The target is TFB5 from Dothideomycetes, a subunit of general transcription and DNA repair factor IIH: MVKAIKGVLVKCDASIKSMLVQIDSQNNNDFIIEEMDEEHLLVKETKINELKSRLNSLMKSKLKEPESSDSE

The starting binder is an antibody Fv, with each chain numbered sequentially: VH: EVQLVQSGAEVKKPGASVKVSCKASGYTFTDVDMHWVRQAPGQGLEWIGYIDPEDGETTYARKFQGRVTMTADTSTSTVYMELSSLRSEDTAVYYCARVDYDDYTYLEYWGQGTLVTVSS VL: DVQVTQSPSSLSASVGDRVTITCRSSQSDGLIKLPTISSWYLHKPGKAPQLLIYENPKRASGVPDRFSGSGSGTDFTLTISSLQPEDFATYYCQQYLLGNFTFGQGTKVEIK

Computed backbone of the complex, before any changes:
Amino acid sequence: MVKAIKGVLVKCDASIKSMLVQIDSQNNNDFIIEEMDEEHLLVKETKINELKSRLNSLMKSKLKEPESSDSE
Amino acid sequence: EVQLVQSGAEVKKPGASVKVSCKASGYTFTDVDMHWVRQAPGQGLEWIGYIDPEDGETTYARKFQGRVTMTADTSTSTVYMELSSLRSEDTAVYYCARVDYDDYTYLEYWGQGTLVTVSS
Amino acid sequence: DVQVTQSPSSLSASVGDRVTITCRSSQSDGLIKLPTISSWYLHKPGKAPQLLIYENPKRASGVPDRFSGSGSGTDFTLTISSLQPEDFATYYCQQYLLGNFTFGQGTKVEIK
């Protein structure tokens, strides 16, 4: 029998969901299984950590950064 | 019927490694993830991690990252869990356990357990 | 990571008593929220754990209907409506998130 694809339901606000959809579309739709509603989407379980990492990178690129010697 | 048969009890010295086996039967070995859970004397159940036998991908609990290695041999339908740098706190009964075919969120079938004793 | 706190650590009860055990979980991620899925196990010395409740509140096959699961949000409950002699054991909740399993510390149910 064929092994089922493991998915995880993600809840986030609409702006974060929009960013996740953007990341997915730029990566051959490799992360998101299905968009459910305005605050929910189903993501491949094996891809959720990479998707989180790309979200963090996208969030950083949207922030103005006067660089400081403080790390972050 | 699903059966998980584990290797026998082990006695090890601190600093050694142990490798416990779990032979699966009664289902398609590569279709279902295999987990490992332990219970130290007087303690509760503690999840160690799992392996996907189809591609060998593993996920380990943070506590065990760097000390545990899980492998699968599809030709014998056997999963192995190796724990290195053993300490007395690693004395426990180690279980292999399989998730349900369609639902990977709980452990439906369990092996009989393997006692690993770490003593100086 | 999911943190799981099970309560009480132990209890004494008589045959026929109603027993309630609680399990509380928490997540530390701030940007997205992921559902946890709860299960309950019974464990007796010298035997492997036995599944009672999966995908809370679903009862596993062959489990008597005196066992029930309930819960809302981060709080999940196992109830034994009328304790039987064979129910004296240790009970564990388990949370699932992102491939990780986290067990509660256990609740030992002892004969009074």
């Amino acid at each position: 029998m064929v092994k089922a694809i493991k998915g995880v339901l993600v809840k986030c606000d609409a702006s974060i969901k929009s960013m996740l959809v953007q990341i997915d579309s730029q990566n051959n739709n490799d992360f998101i299984i299905e968009e459910m509603d305005e605050e929910h989407l189903l993501v491949k379980e094996t891809k959720i950590n990479e998707l989180k990492s790309r979200l963090n990178s996208l969030m950083k690129s949207k922030l103005k950064e006067p660089e400081s010697s403080d790390s972050e | 019927e699903v059966q998980l048969v584990q290797s026998g009890a082990e006695v090890k010295k601190p600093g050694a490694s142990v490798k416990v086996s779990c032979k699966a039967s009664g289902y398609t070995f590569t279709d279902v993830d295999m987990h490992w859970v332990r219970q130290a004397p007087g303690q509760g159940l503690e999840w160690i991690g799992y392996i996907d036998p189809e591609d060998g991908e593993t996920t380990y609990a943070r506590k065990f990252q760097g000390r545990v290695t899980m492998t699968a041999d599809t030709s014998t339908s056997t999963v192995y869990m190796e724990l290195s740098s053993l300490r007395s706190e690693d004395t426990a009964v180690y279980y292999c356990a399989r998730v349900d075919y369609d639902d990977y969120t709980y452990l439906e079938y369990w092996g009989q357990g393997t006692l690993v004793t770490v003593s100086s | 990571d999911v943190q799981v706190t099970q309560s009480p650590s132990s209890l004494s009860a008589s045959v026929g008593d109603r027993v309630t055990i609680t399990c509380r979980s928490s997540q530390s991620d701030g940007l997205i929220k992921l559902p946890t899925i709860s299960s309950w196990y019974l464990h007796k010395p010298g035997k492997a754990p036995q599944l009672l409740i999966y995908e809370n509140p679903k009862r596993a096959s062959g489990v008597p209907d005196r066992f029930s699961g309930s819960g809302s949000g981060t709080d999940f409950t196992l109830t034994i409506s009328s304790l039987q002699p064979e129910d004296f054991a240790t009970y564990y909740c388990q949370q699932y998130l992102l491939g990780n399993f986290t067990f509660g510390q256990g609740t030992k149910v002892e004969i009074k």

The site combines target strands, including Gly7 to Lys11, with helix residues such as Ile16, Glu45, Ile48, Lys52, Leu55 and Met59, and the loop residues Lys3, Lys6 and Cys12. All structures and binding outcomes here are computed, with none measured in the lab. The starting Fv, our first running best, has no reliable placement on the target.

What does light-chain p.Asp29Tyr do in CDR-L1?

Prediction: The mutant is a poorer predicted binder. An acid gives way to an aromatic ring, but neither version docks convincingly, so contacts cannot explain the drop.

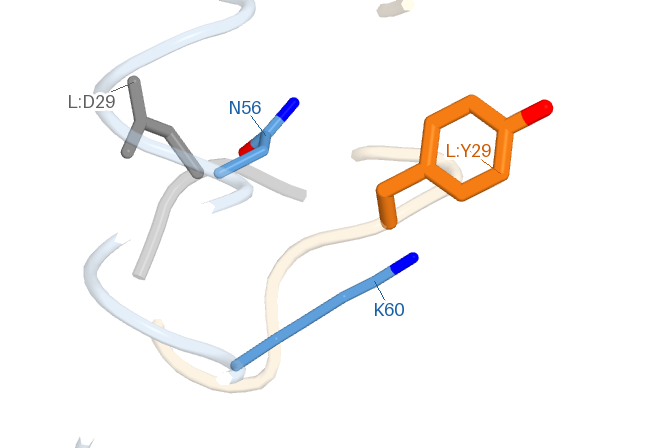
Light-chain p.Asp29Tyr with target Asn56 and Lys60, the old binder overlaid on the new pose (old side chain gray, new orange, target residues blue). Only one of the repeated predictions is pictured each time, with dashes for its possible hydrogen bonds; a bond that most other predictions lack is treated as absent in the text.

How about light-chain p.Tyr96Phe, which removes a hydroxyl from CDR-L3?

Prediction: Predicted affinity falls. With the pose still uncertain, the hydroxyl cannot be tied to a target partner.

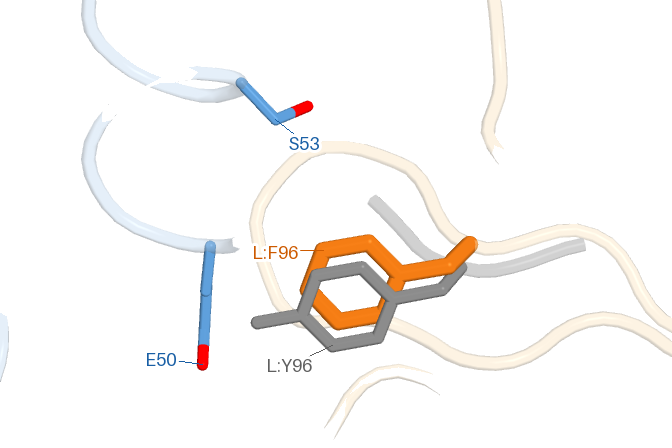
Light-chain p.Tyr96Phe with target Glu50 and Ser53, the old binder overlaid on the new pose.

What happens with light-chain p.Pro35Leu in CDR-L1?

Prediction: The mutant is predicted to bind far better and becomes the running best. A defined pose appears, with light-chain Leu35 resting against target Leu9 and Lys11 and forming a backbone-to-backbone hydrogen bond with Leu9. Proline restricts the backbone and lacks an amide hydrogen, so replacing it plausibly lets the loop pair with the target strand.

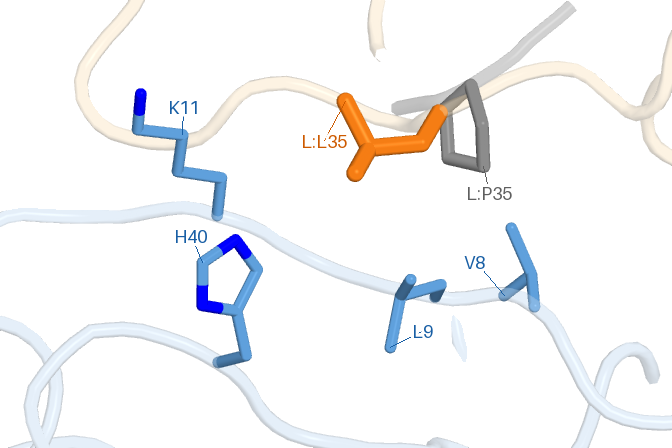
Light-chain p.Pro35Leu with target Val8, Leu9, Lys11 and His40.

How does CDR-H3 respond to heavy-chain p.Tyr101Pro + p.Tyr104Asp?

Prediction: The pair is predicted to destabilize the complex greatly. Heavy-chain Tyr104 lies against target Lys6 and hydrogen bonds to the Gly7 backbone, whereas Asp104 forms a salt bridge with target Lys60 in a different pose. Heavy-chain position 101 has no consistent contact either way, though proline could reshape the loop, so the blame cannot be divided.

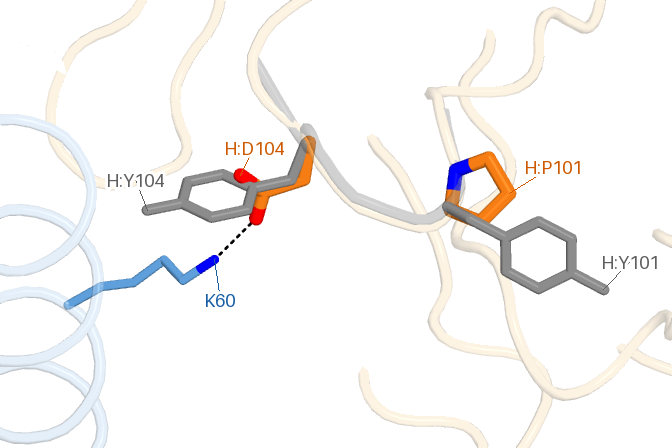
Heavy-chain p.Tyr101Pro + p.Tyr104Asp with target Lys60, the old binder overlaid on the new pose.

What if CDR-L3 gains a ring through light-chain p.Gly99Tyr?

Prediction: Predicted affinity falls sharply. Light-chain Gly99 only grazes target Glu45, and with tyrosine there the Fv has no dependable pose. There may be too little room for so large a side chain.

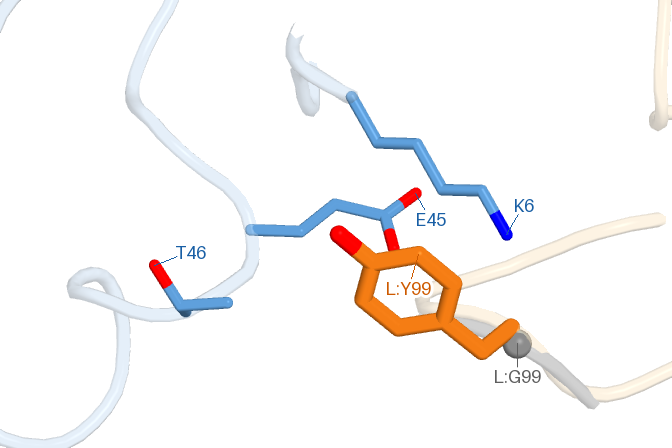
Light-chain p.Gly99Tyr overlaid on the earlier pose, with target Lys6, Glu45 and Thr46.

What comes of light-chain p.Leu31Ile + p.Tyr96Leu?

Prediction: This is a much poorer predicted binder. In the running best, light-chain Leu31 touches target Leu55, while light-chain Tyr96 leans on target Glu45 and hydrogen bonds to it. The mutant's placement is uncertain. A leucine side chain cannot make that bond, a plausible cost, but isoleucine's different branching may also matter.

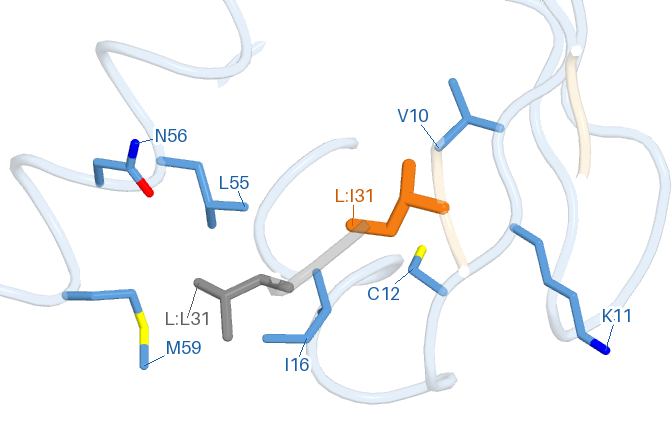
Light-chain p.Leu31Ile overlaid on the earlier pose, with target residues including Ile16, Leu55 and Met59.

How does heavy-chain p.Tyr104Glu fare alone?

Prediction: It is predicted to bind far worse. The tyrosine's contacts with target Lys6 and Gly7 give way to a salt bridge with target Lys60, again in a different pose. A flexible acid apparently cannot replace a ring lying along a lysine.

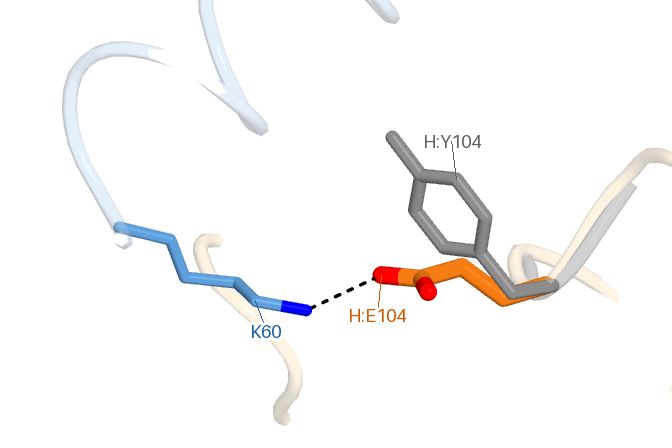
Heavy-chain p.Tyr104Glu with target Lys60, the old binder overlaid on the new pose.

And heavy-chain p.Tyr104Asp + light-chain p.Leu31Tyr?

Prediction: Predicted affinity falls steeply. The original residues contact target Lys6, Gly7 and Leu55, while the mutant finds no trustworthy pose. Earlier results cast suspicion on the acid at heavy-chain 104, but this pair isolates neither change.

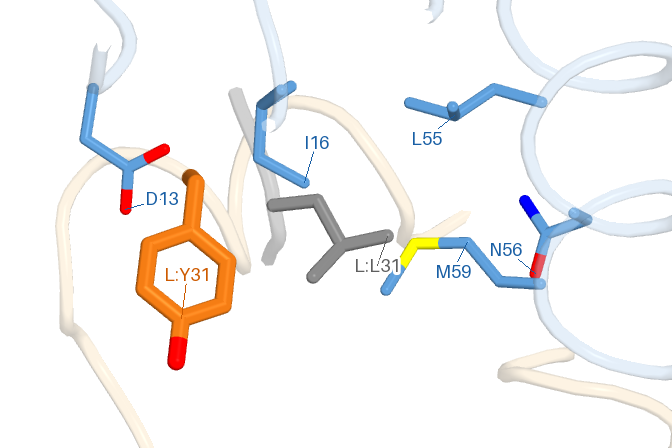
Light-chain p.Leu31Tyr with target Asp13, Ile16, Leu55, Asn56 and Met59.

What is the effect of light-chain p.Leu98Phe in CDR-L3?

Prediction: The change is predicted to destabilize the complex severely. Light-chain Leu98 nestles against target Val8, Glu45 and Ile48, spanning strand and helix. Phenylalanine keeps the helix contacts but loses Val8, suggesting that a flat ring fits less well than a branched side chain.

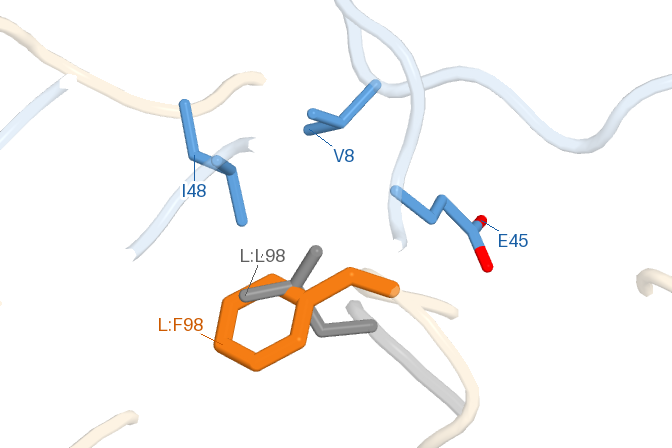
Light-chain p.Leu98Phe with target Val8, Glu45 and Ile48.

What about heavy-chain p.Thr28Phe in CDR-H1?

Prediction: Predicted affinity is about the same, and the change is not kept. Neither residue makes lasting contact with the target, which fits the result.

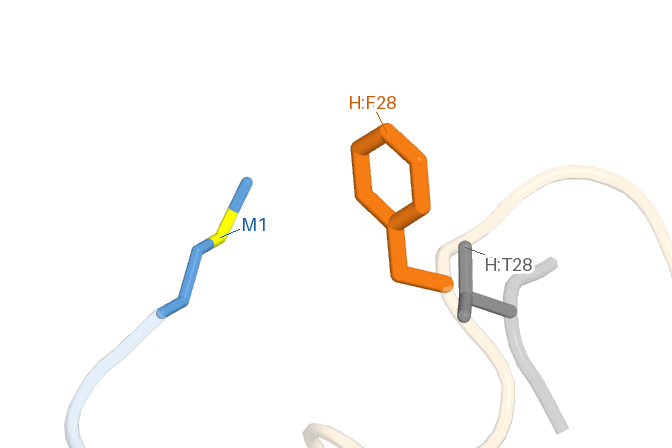
Heavy-chain p.Thr28Phe with target Met1.

Where does light-chain p.Tyr96Leu + p.Gly99His lead?

Prediction: The mutant is predicted to bind much worse. Both original residues meet target Glu45, the glycine only faintly, and replacing them leaves no reliable pose. The lost hydrogen bond, the added bulk or both could be responsible.

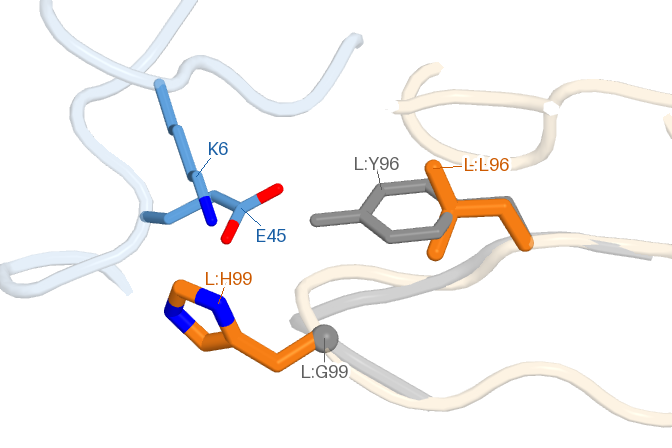
Light-chain p.Tyr96Leu + p.Gly99His overlaid on the earlier pose, with target Lys6 and Glu45.

What do two small polar residues do in light-chain p.Lys33Thr + p.Gly99Ser?

Prediction: Predicted affinity is essentially unchanged, so the running best stays. Light-chain position 33 keeps its backbone hydrogen bond with target Lys11, and light-chain Ser99 adds hydrogen bonds to target Glu45. These contacts do not explain the lack of a gain.

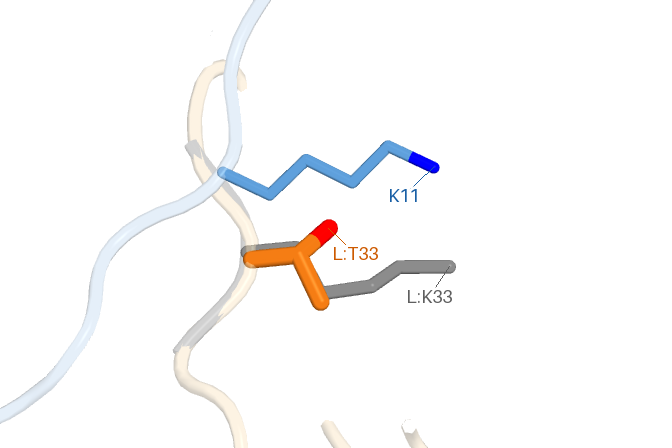
Light-chain p.Lys33Thr with target Lys11.

What if light-chain p.Tyr96Lys introduces a positive charge?

Prediction: The mutant is a poorer predicted binder. A salt bridge to target Glu45 replaces the tyrosine's hydrogen bond and packing there. Pairing charges means shedding water and restraining a flexible side chain, so the bridge may not repay the loss of the ring.

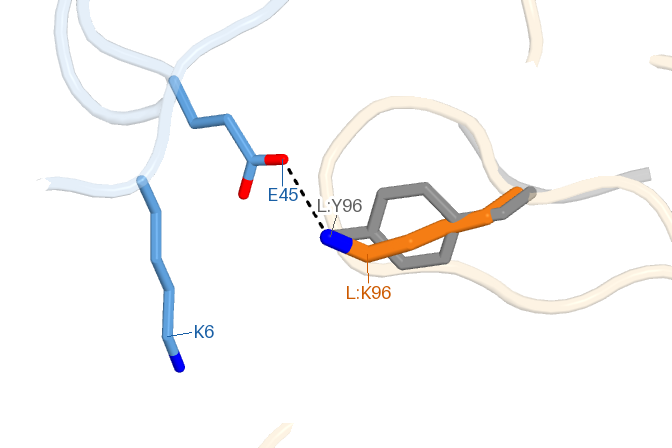
Light-chain p.Tyr96Lys with target Lys6 and Glu45.

How does light-chain p.Gly99Ser behave by itself?

Prediction: It is predicted to stabilize the complex and joins the running best. A glancing contact with target Glu45 becomes hydrogen bonding through both the serine's backbone and its side chain. Serine seems small enough to fit where tyrosine does not. The comparison also suggests that light-chain p.Lys33Thr cancels this benefit in the earlier pair.

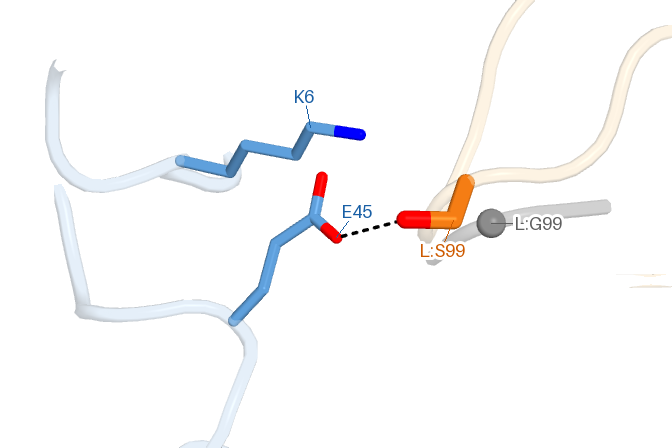
Light-chain p.Gly99Ser with target Lys6 and Glu45.

What follows from heavy-chain p.Asp52Trp in CDR-H2?

Prediction: The mutant is predicted to bind about equally well and is not carried forward. Aspartate forms a salt bridge with target Lys3, while tryptophan lies against the same residue. Lysine offers both a charged tip and a hydrocarbon stem, and the two interactions may be worth about the same here.

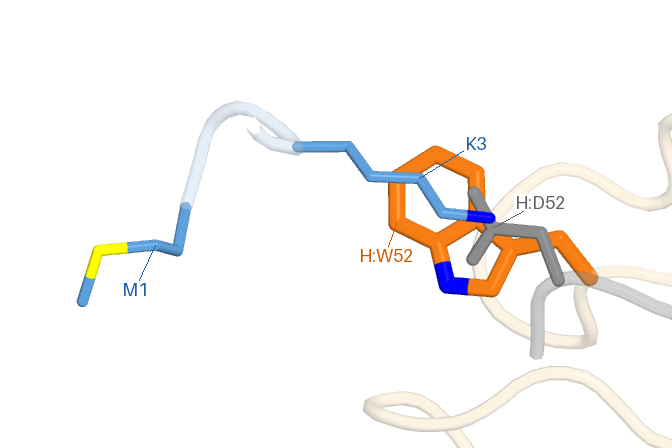
Heavy-chain p.Asp52Trp with target Met1 and Lys3.

How does light-chain p.Leu31Tyr + p.Pro57Ser compare?

Prediction: Predicted affinity rises, making this the running best. Light-chain Tyr31 sits against target Ile16, Leu55 and Met59, just as leucine does in the preceding design, and its larger ring may cover that hydrophobic patch more fully. Light-chain position 57, in CDR-L2, has no regular target contact but could act indirectly, so neither change earns sole credit. The gain comes despite a lost salt bridge between heavy-chain Asp33 and target Lys6.

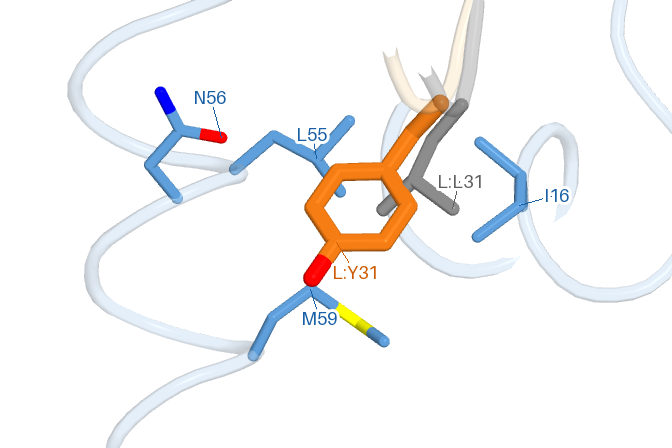
Light-chain p.Leu31Tyr with target Ile16, Leu55, Asn56 and Met59.

What does light-chain p.Leu98Phe do on this background?

Prediction: It gives a far poorer predicted binder. This time phenylalanine retains the leucine's contacts with target Val8, Glu45 and Ile48, but its surroundings shift. Light-chain Ser99 gains a hydrogen bond to target Lys6, heavy-chain Tyr50 loses its own to that residue, and light-chain Tyr96 stops packing against target Glu45. Poor shape fit would explain both phenylalanine results better than the loss of any one contact.

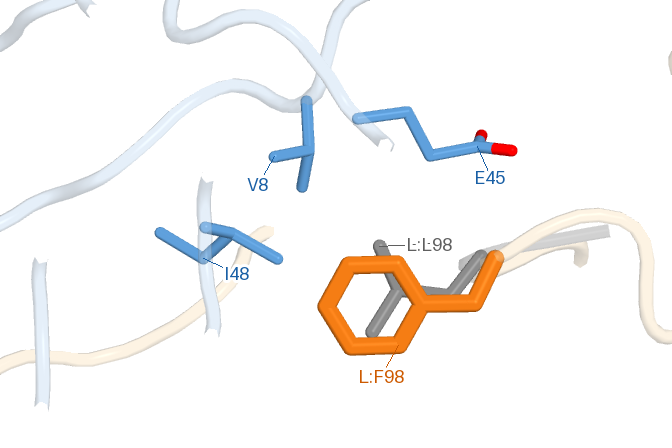
Light-chain p.Leu98Phe beside target Val8, Glu45 and Ile48.

The overall best design carries light-chain p.Leu31Tyr + p.Pro35Leu + p.Pro57Ser + p.Gly99Ser. It has a confidently modelled interface and is predicted to bind far better than the start.

Its sequence is: VH: EVQLVQSGAEVKKPGASVKVSCKASGYTFTDVDMHWVRQAPGQGLEWIGYIDPEDGETTYARKFQGRVTMTADTSTSTVYMELSSLRSEDTAVYYCARVDYDDYTYLEYWGQGTLVTVSS VL: DVQVTQSPSSLSASVGDRVTITCRSSQSDGYIKLLTISSWYLHKPGKAPQLLIYENSKRASGVPDRFSGSGSGTDFTLTISSLQPEDFATYYCQQYLLSNFTFGQGTKVEIK

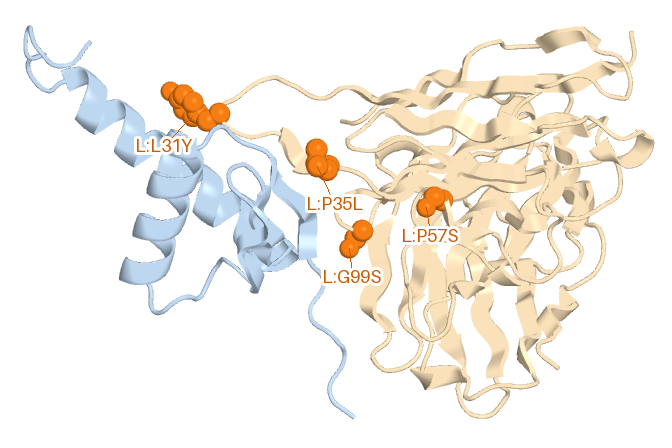
The final complex, with the target pale blue, the binder pale orange and side chains that differ from the start as orange spheres.

So what does this target want? The predictions favor a CDR-L1 that pairs with its strand, the backbones of light-chain Lys33 and Leu35 bonding to target Lys11 and Leu9. Around that pairing they favor hydrophobic or aromatic side chains: light-chain Tyr31 on target Ile16, Leu55 and Met59, light-chain Ile32 on target Val10, Cys12 and Lys52, and light-chain Leu34 on target Val8, Ile48 and Lys52.

Near target Glu45, they favor a hydrogen-bonding tyrosine at light-chain 96, a branched leucine at 98 and a small polar serine at 99. Heavy-chain Tyr50 and Tyr104 hold target Lys6, while heavy-chain 52 can meet target Lys3 with either aspartate or tryptophan. The choices to avoid are proline at light-chain 35, phenylalanine at 98, a bulky ring at 99, and trading the tyrosine at light-chain 96 or heavy-chain 104 for a charged residue, even when a salt bridge results.